# Fitting a minibinder to L-rhamnose mutarotase

A loop histidine stands out at this site on bacterial L-rhamnose mutarotase, among methionines, prolines and arginines. A 74-residue minibinder faces the site with its second and third helices. All structures and binding effects here are computed predictions, not measurements.

Target sequence: MIRKAFRMSVHAGMHTEYERRHNPIWQELADALTAHGVRNYSIFLDPADGSLFGYAEIEDETRWAAIAQTDVCKRWWKHMREVMPARPDDSPMSVNLREVFHLD

Starting binder, the first lead: GLERLAREEARQVVGLPPPEFIKALARASERVARMLEEAGDLSEAEELAVLQRFSRLYMREYQRLERERERRNQ

The predicted pose of the binder on its target:
């Protein structure tokens, strides 16, 4: 398993709506993530500034990248850009984080 | 600059119900993001920081104006 971590943001005033849309996420999206080898996917919110910290464990980079090409992921991005910064292709603006410690 | 823009945008949404307010903030943030992208001066991480600051300034001003509106309406 590869560990992925990334930082995103949710707009101020939209923290509750962001959380509501993830609890639960669409069943189709959950199924697509699982089918592409993703597990232990968590997103943490820092309420002080709207930073979001994503963590997921993936089987390989190719399957992880393939999620972006699914219809459900593209629909999810259009849905979520309403409450968070997004790129022109609707994907959330994000910064990859570097792992500096791990304990099994 | 960014604070003035945030105040101007927030003023336009005072009194709107929540669904319209969410859409308006998202549209304002998208306009700022396009301005930053077209300028080309910042990394994506820096642009994200500006958008975080924009939304905080926007919400602060919105809340101030809503409190004023509520006082005027008794």
């Amino acid at each position: 398993m590869i560990r992925k971590a990334f930082r995103m943001s949710v707009h101020a005033g939209m923290h509750t709506e962001y959380e509501r849309r993830h609890n639960p996420i669409w069943q189709e999206l959950a199924d697509a993530l699982t089918a592409h080898g993703v597990r232990n996917y968590s997103i943490f919110l820092d309420p002080a500034d709207g930073s979001l910290f994503g963590y997921a464990e993936i089987e390989d980079e190719t399957r992880w990248a393939a999620i972006a090409q699914t219809d459900v992921c593209k629909r999810w991005w259009k849905h979520m850009r309403e409450v968070m910064p997004a790129r022109p292709d609707d994907s959330p603006m994000s910064v990859n984080l570097r792992e500096v410690f791990h304990l099994d | 600059g960014l604070e003035r823009l945030a105040r101007e945008e927030a003023r336009q949404v005072v009194g709107l119900p929540p669904p319209e307010f969410i859409k308006a903030l998202a549209r304002a943030s998208e306009r700022v993001a396009r301005m930053l992208e077209e300028a080309g001066d910042l990394s994506e991480a820096e642009e994200l920081a500006v958008l975080q600051r924009f939304s905080r300034l926007y919400m602060r001003e919105y809340q101030r104006l809503e409190r004023e509106r509520e006082r005027r309406n008794q």

Every substitution is made in the binder.

## Trial 1

True or false: Glu30→Tyr with Ser55→Met strengthens binding? False; predicted binding is far weaker.

In the current lead, Glu30 forms a salt bridge with target Arg81, while Ser55 rests against target His11 and hydrogen-bonds to the Ala12 backbone. The variant cannot be placed reliably. Methionine may crowd that loop, but either substitution could be responsible.

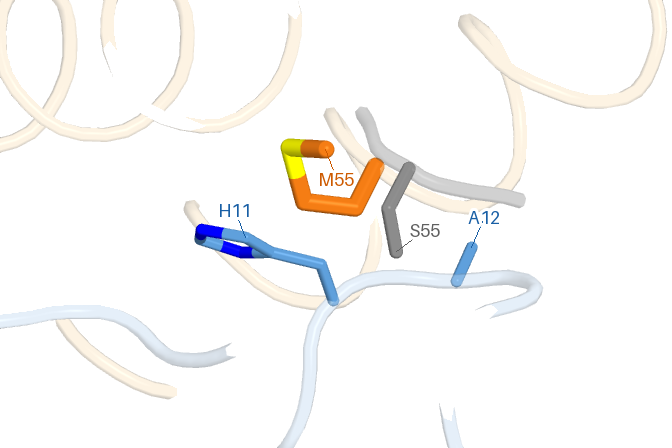
Ser55→Met beside target His11 and Ala12, with the old side chain gray, the new one orange and target residues blue. The close-ups each come from a single predicted structure, whose polar contacts are dashed; the description keeps to bonds found in a majority of the models.

## Trial 2

Is Leu25→Ile with Ser55→Thr likely to hurt the interaction? Yes, the prediction is much worse.

Binder Leu25, on helix 2, lies against target His11 and Met14. Both substitutions add branching next to the backbone, and no dependable binding position emerges. Similar chemistry may not be enough where shape matters.

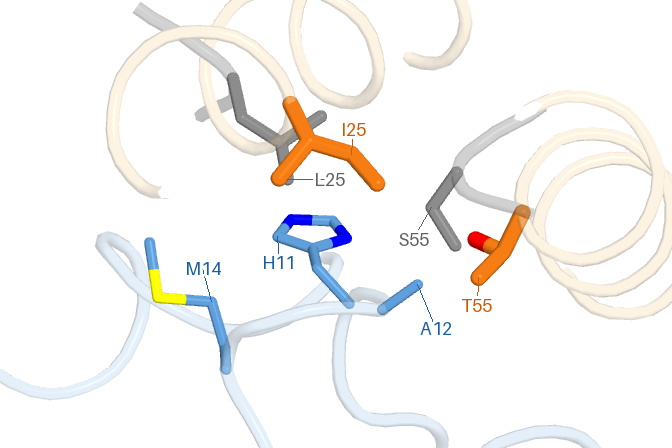
Ser55→Thr and Leu25→Ile near target His11, Ala12 and Met14.

## Trial 3

Is the binder worse than the current lead after Arg56→Lys? No, it is expected to bind about the same.

Arginine only grazes target Ala12 and Asp49; lysine keeps the positive charge and grazes Ala12. Little seems at stake, and the lead stays.

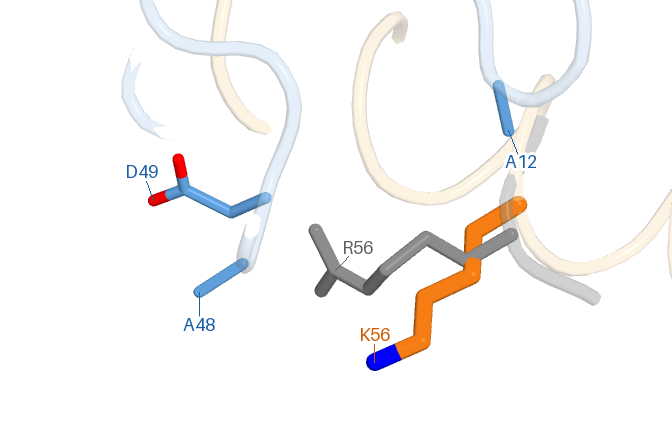
Arg56→Lys near target Ala12, Ala48 and Asp49.

## Trial 4

Is Glu44→Gln with Leu48→Glu a gain or a loss? Seemingly a large loss in predicted binding.

On binder helix 3, Glu44 pairs with target Arg87, and Leu48 nestles against target Met8, Ser9 and Pro85. The variant's placement is uncertain. Neutralizing a salt bridge partner and putting charge into a largely nonpolar patch could each be costly.

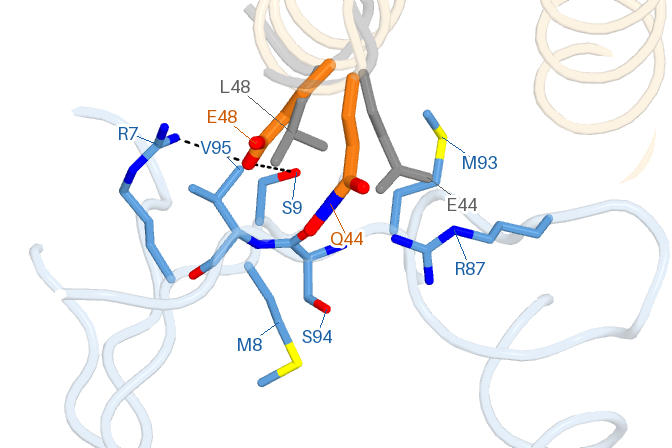
Leu48→Glu and Glu44→Gln near target Arg7, Met8, Ser9, Arg87 and Met93.

## Trial 5

Does Ala26→Val with Gln52→Met at least match the current lead? No, its modelled binding falls short.

Binder Ala26 touches target Glu82, and binder Gln52 hydrogen-bonds to target Ser51 and the Asp49 backbone. Valine needs more room, and methionine cannot donate such bonds, but the modelled complex is too uncertain to show which matters.

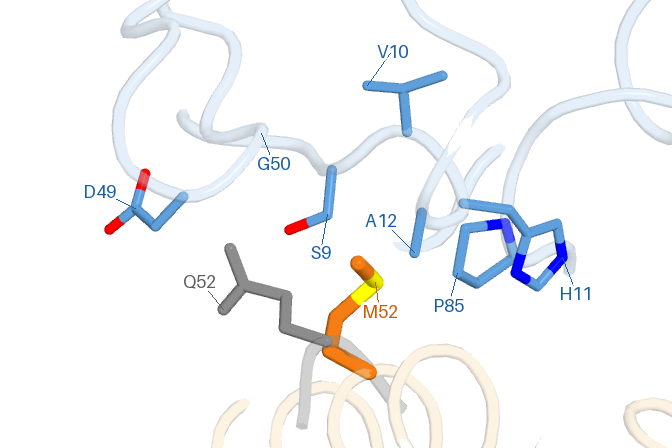
Gln52→Met near target Ser9, His11 and Asp49.

## Trial 6

True or false: Ile22→Arg strengthens binding? True, predicted binding improves, and this variant becomes the current lead.

From helix 2, both side chains lie against target Met14, a contact that arginine's long hydrocarbon stem can plausibly supply. Arginine also approaches the like-charged target Arg21, so the contacts do not explain the gain.

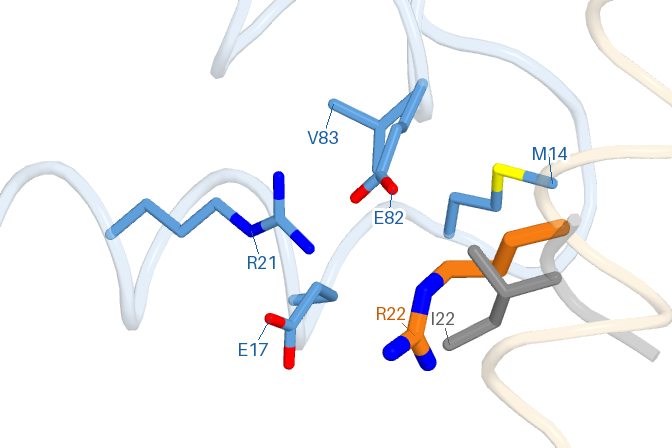
Ile22→Arg among target Met14, Glu17, Arg21, Glu82 and Val83.

## Trial 7

Would you expect Leu48→Ile with Gln52→Arg to hurt the interaction? Yes, it is predicted to hurt badly.

No trustworthy complex emerges. Isoleucine may fit poorly where leucine meets the target strand around Met8, while arginine changes the length and charge of a hydrogen-bonding residue. Their effects cannot be separated here.

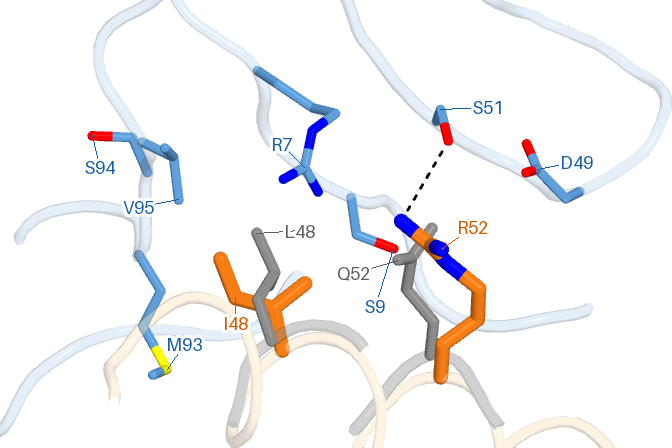
Gln52→Arg and Leu48→Ile near target Arg7, Ser9, Asp49, Ser51 and Met93.

## Trial 8

Does Ala45→Leu with Ser55→Trp make a worse binder than the current lead? Yes, computed binding is far worse.

Binder Ala45 sits against target Val95, and binder Ser55 against target His11 and Ala12. Both replacements are much larger, so crowding is plausible, though the variant has no reliable placement to confirm it.

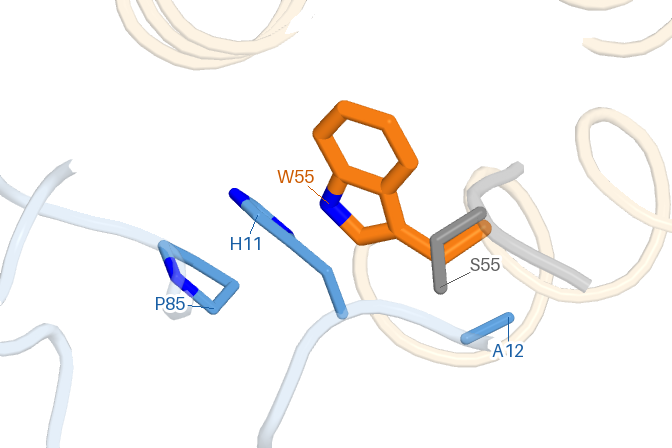
Ser55→Trp beside target His11, Ala12 and Pro85.

## Trial 9

Would you call Arg22→Ile with Glu70→Ala a gain or a loss? A loss, by prediction.

Binder Ile22 still touches target Met14, and binder Glu44 gains packing against target Arg87. Position 70 makes no lasting target contact in either form. Given trial 6, losing the arginine is the likelier cause, and Arg22 stays.

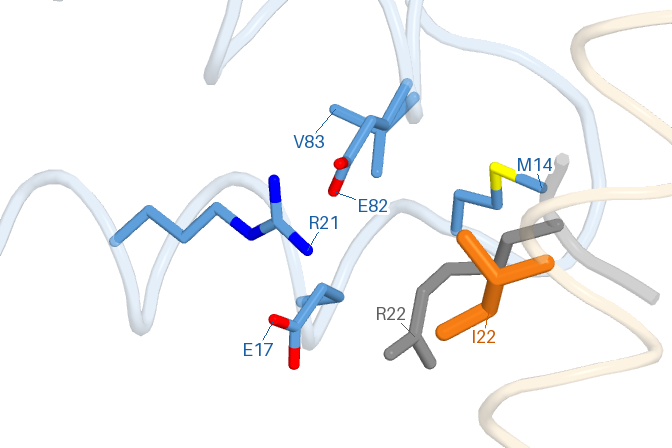
Arg22→Ile among target Met14, Glu17, Arg21, Glu82 and Val83.

## Trial 10

Does Leu51→Ala with Arg60→Ala clear the bar set by the current lead? Yes, its predicted binding far surpasses it, and both substitutions are carried forward.

On helix 3, Ala51 keeps leucine's contacts with target Pro85 and Met93; position 60 has no stable target contact before or after. Elsewhere, binder Arg34 and Glu37 now reach target Pro88, binder Leu48 trades target Ser9 and Pro85 for Arg7, and binder Ala26 loses its packing against target Glu82. A smaller residue at 51 may let the helices settle differently, although neither substitution is tested alone.

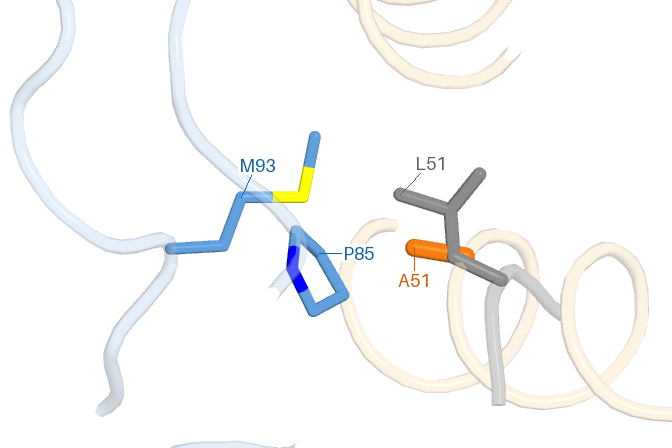
Leu51→Ala beside target Pro85 and Met93.

## Trial 11

True or false: Glu30→Arg strengthens binding? False; predicted binding is essentially unchanged, and Glu30 stays.

In the current lead, this glutamate only brushes target Arg81. Arginine forms a salt bridge with target Asp90, rests on Pro88 and hydrogen-bonds to its backbone, while binder Ala33 gains contact with target Arg87 and Pro88. Repulsion from nearby Arg81 may offset these additions.

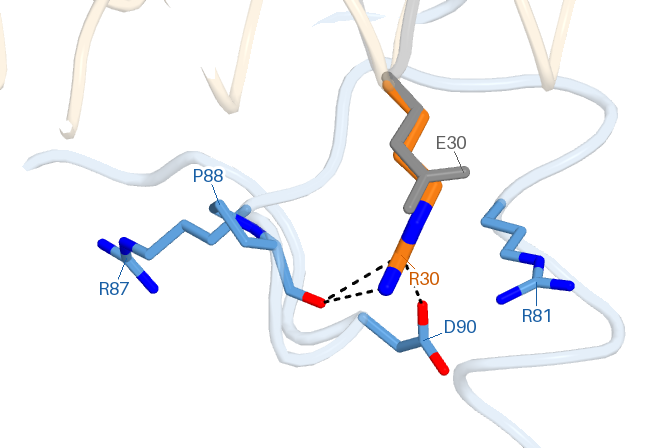
Glu30→Arg among target Arg81, Arg87, Pro88 and Asp90.

## Trial 12

Is Gln52→Arg with Arg56→Leu likely to harm the interaction? No, it is predicted to stay about the same, and neither is kept.

Binder position 52 exchanges hydrogen bonds to target Ser9 and Ser51 for one to the Asp49 backbone, which may compensate. Leu56 skims target Ala12, and binder Ala33 picks up target Pro88. This tolerance of Arg52 casts suspicion on Leu48→Ile in trial 7, though the lead has since changed.

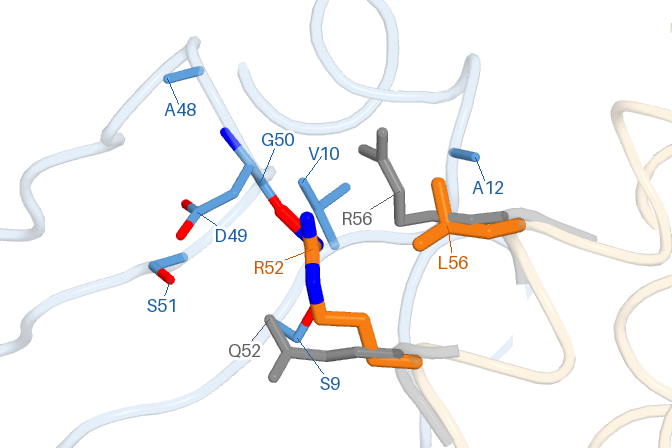
Gln52→Arg and Arg56→Leu near target Ser9, Ala12, Asp49 and Ser51.

## Trial 13

Is the binder worse than the current lead after Ala51→Val? Yes, it is expected to bind worse.

Valine touches the same target residues, Pro85 and Met93, but binder Leu48 shifts from target Arg7 back to Pro85. This partial reversal of trial 10 suggests that small size matters at position 51.

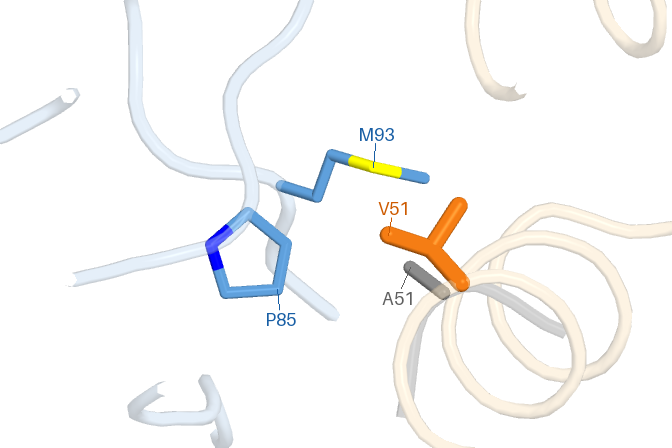
Ala51→Val beside target Pro85 and Met93.

## Trial 14

Is Leu36→Phe with Glu37→Asp a gain or a loss? Seemingly a loss in modelled binding.

On helix 2, phenylalanine gives up leucine's faint contact with target Met93, and aspartate loses target Pro88, perhaps because it is one carbon shorter. Binder Arg34 also loses Pro88, and binder Gln52 its hydrogen bond to target Ser9. Either substitution could contribute.

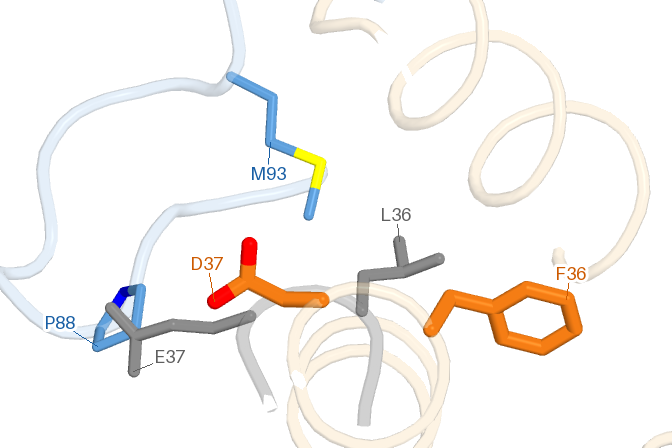
Glu37→Asp and Leu36→Phe near target Pro88 and Met93.

## Trial 15

Is Glu30→Ala with Glu37→Met at least as good as the current lead? Yes, its predicted binding roughly matches, but the lead stays.

Ala30 gives up only a glancing contact with target Arg81, and Met37 still rests on target Pro88. Alongside trial 14, this suggests that reach matters more than charge at position 37.

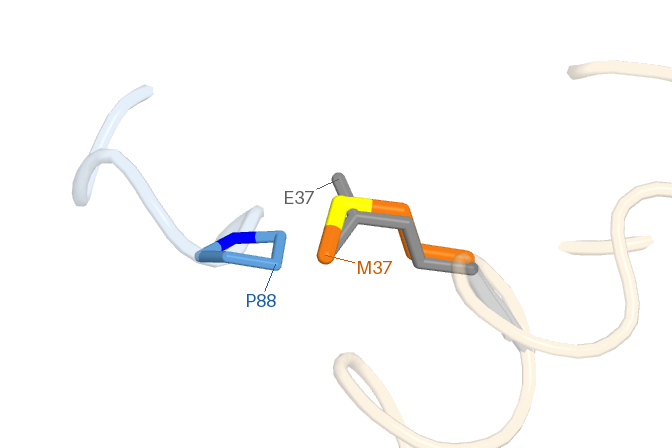
Glu37→Met beside target Pro88.

## Trial 16

True or false: Leu25→Arg with Glu44→Ile strengthens binding? False; computed binding is much weaker.

Binder Arg25 keeps target His11 and hydrogen-bonds to the Ala12 backbone, but loses Met14. Ile44 forfeits the salt bridge and merely brushes target Arg87, Ser94 and Val95. Either loss could explain the decline, which comes despite new packing between binder Arg22 and target Glu82.

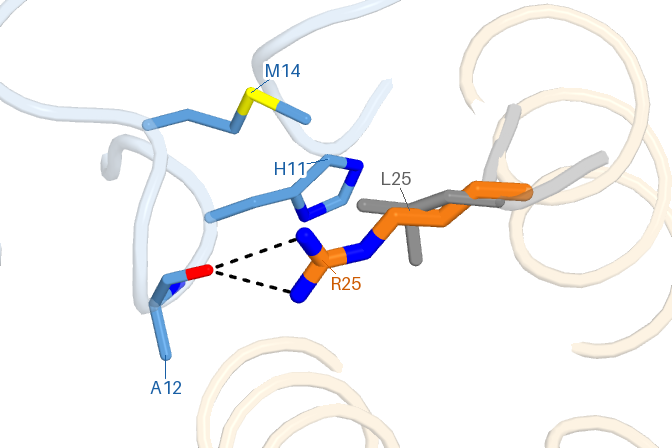
Leu25→Arg near target His11, Ala12 and Met14.

## What the target wants

The best design comes from trial 10. It carries Ile22→Arg, Leu51→Ala and Arg60→Ala, and is predicted to bind far better than the start, with a confidently modelled interface.

Final binder: GLERLAREEARQVVGLPPPEFRKALARASERVARMLEEAGDLSEAEELAVAQRFSRLYMAEYQRLERERERRNQ

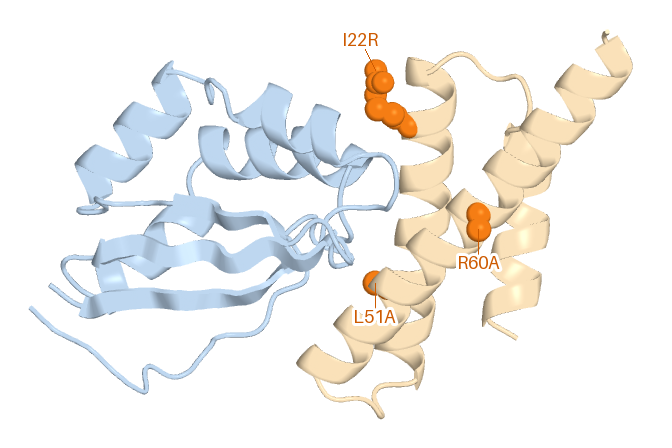
The final complex, with the target pale blue, the binder pale orange and side chains that differ from the start as orange spheres.

On binder helix 2, the predictions favor leucine at 25 against target His11 and Met14, and arginine over isoleucine at 22, which joins binder Phe21 on Met14. Long side chains at 34 and 37 reach target Pro88, with glutamate or methionine serving at 37.

On helix 3, they favor glutamate at 44 for target Arg87, leucine at 48 for target Arg7, Met8 and Met93, and a small alanine at 51 for target Pro85 and Met93. A hydrogen-bond donor appears to suit 52. Serine at 55 bonds to target His11 and the backbone of Ala12, a residue that binder Met59 also covers. Positions 30 and 56 seem tolerant.

The predictions discourage enlarging Ala51. On the less direct evidence of paired substitutions, they also discourage enlarging Ser55, replacing Leu25 or Leu48, neutralizing Glu44 and shortening Glu37.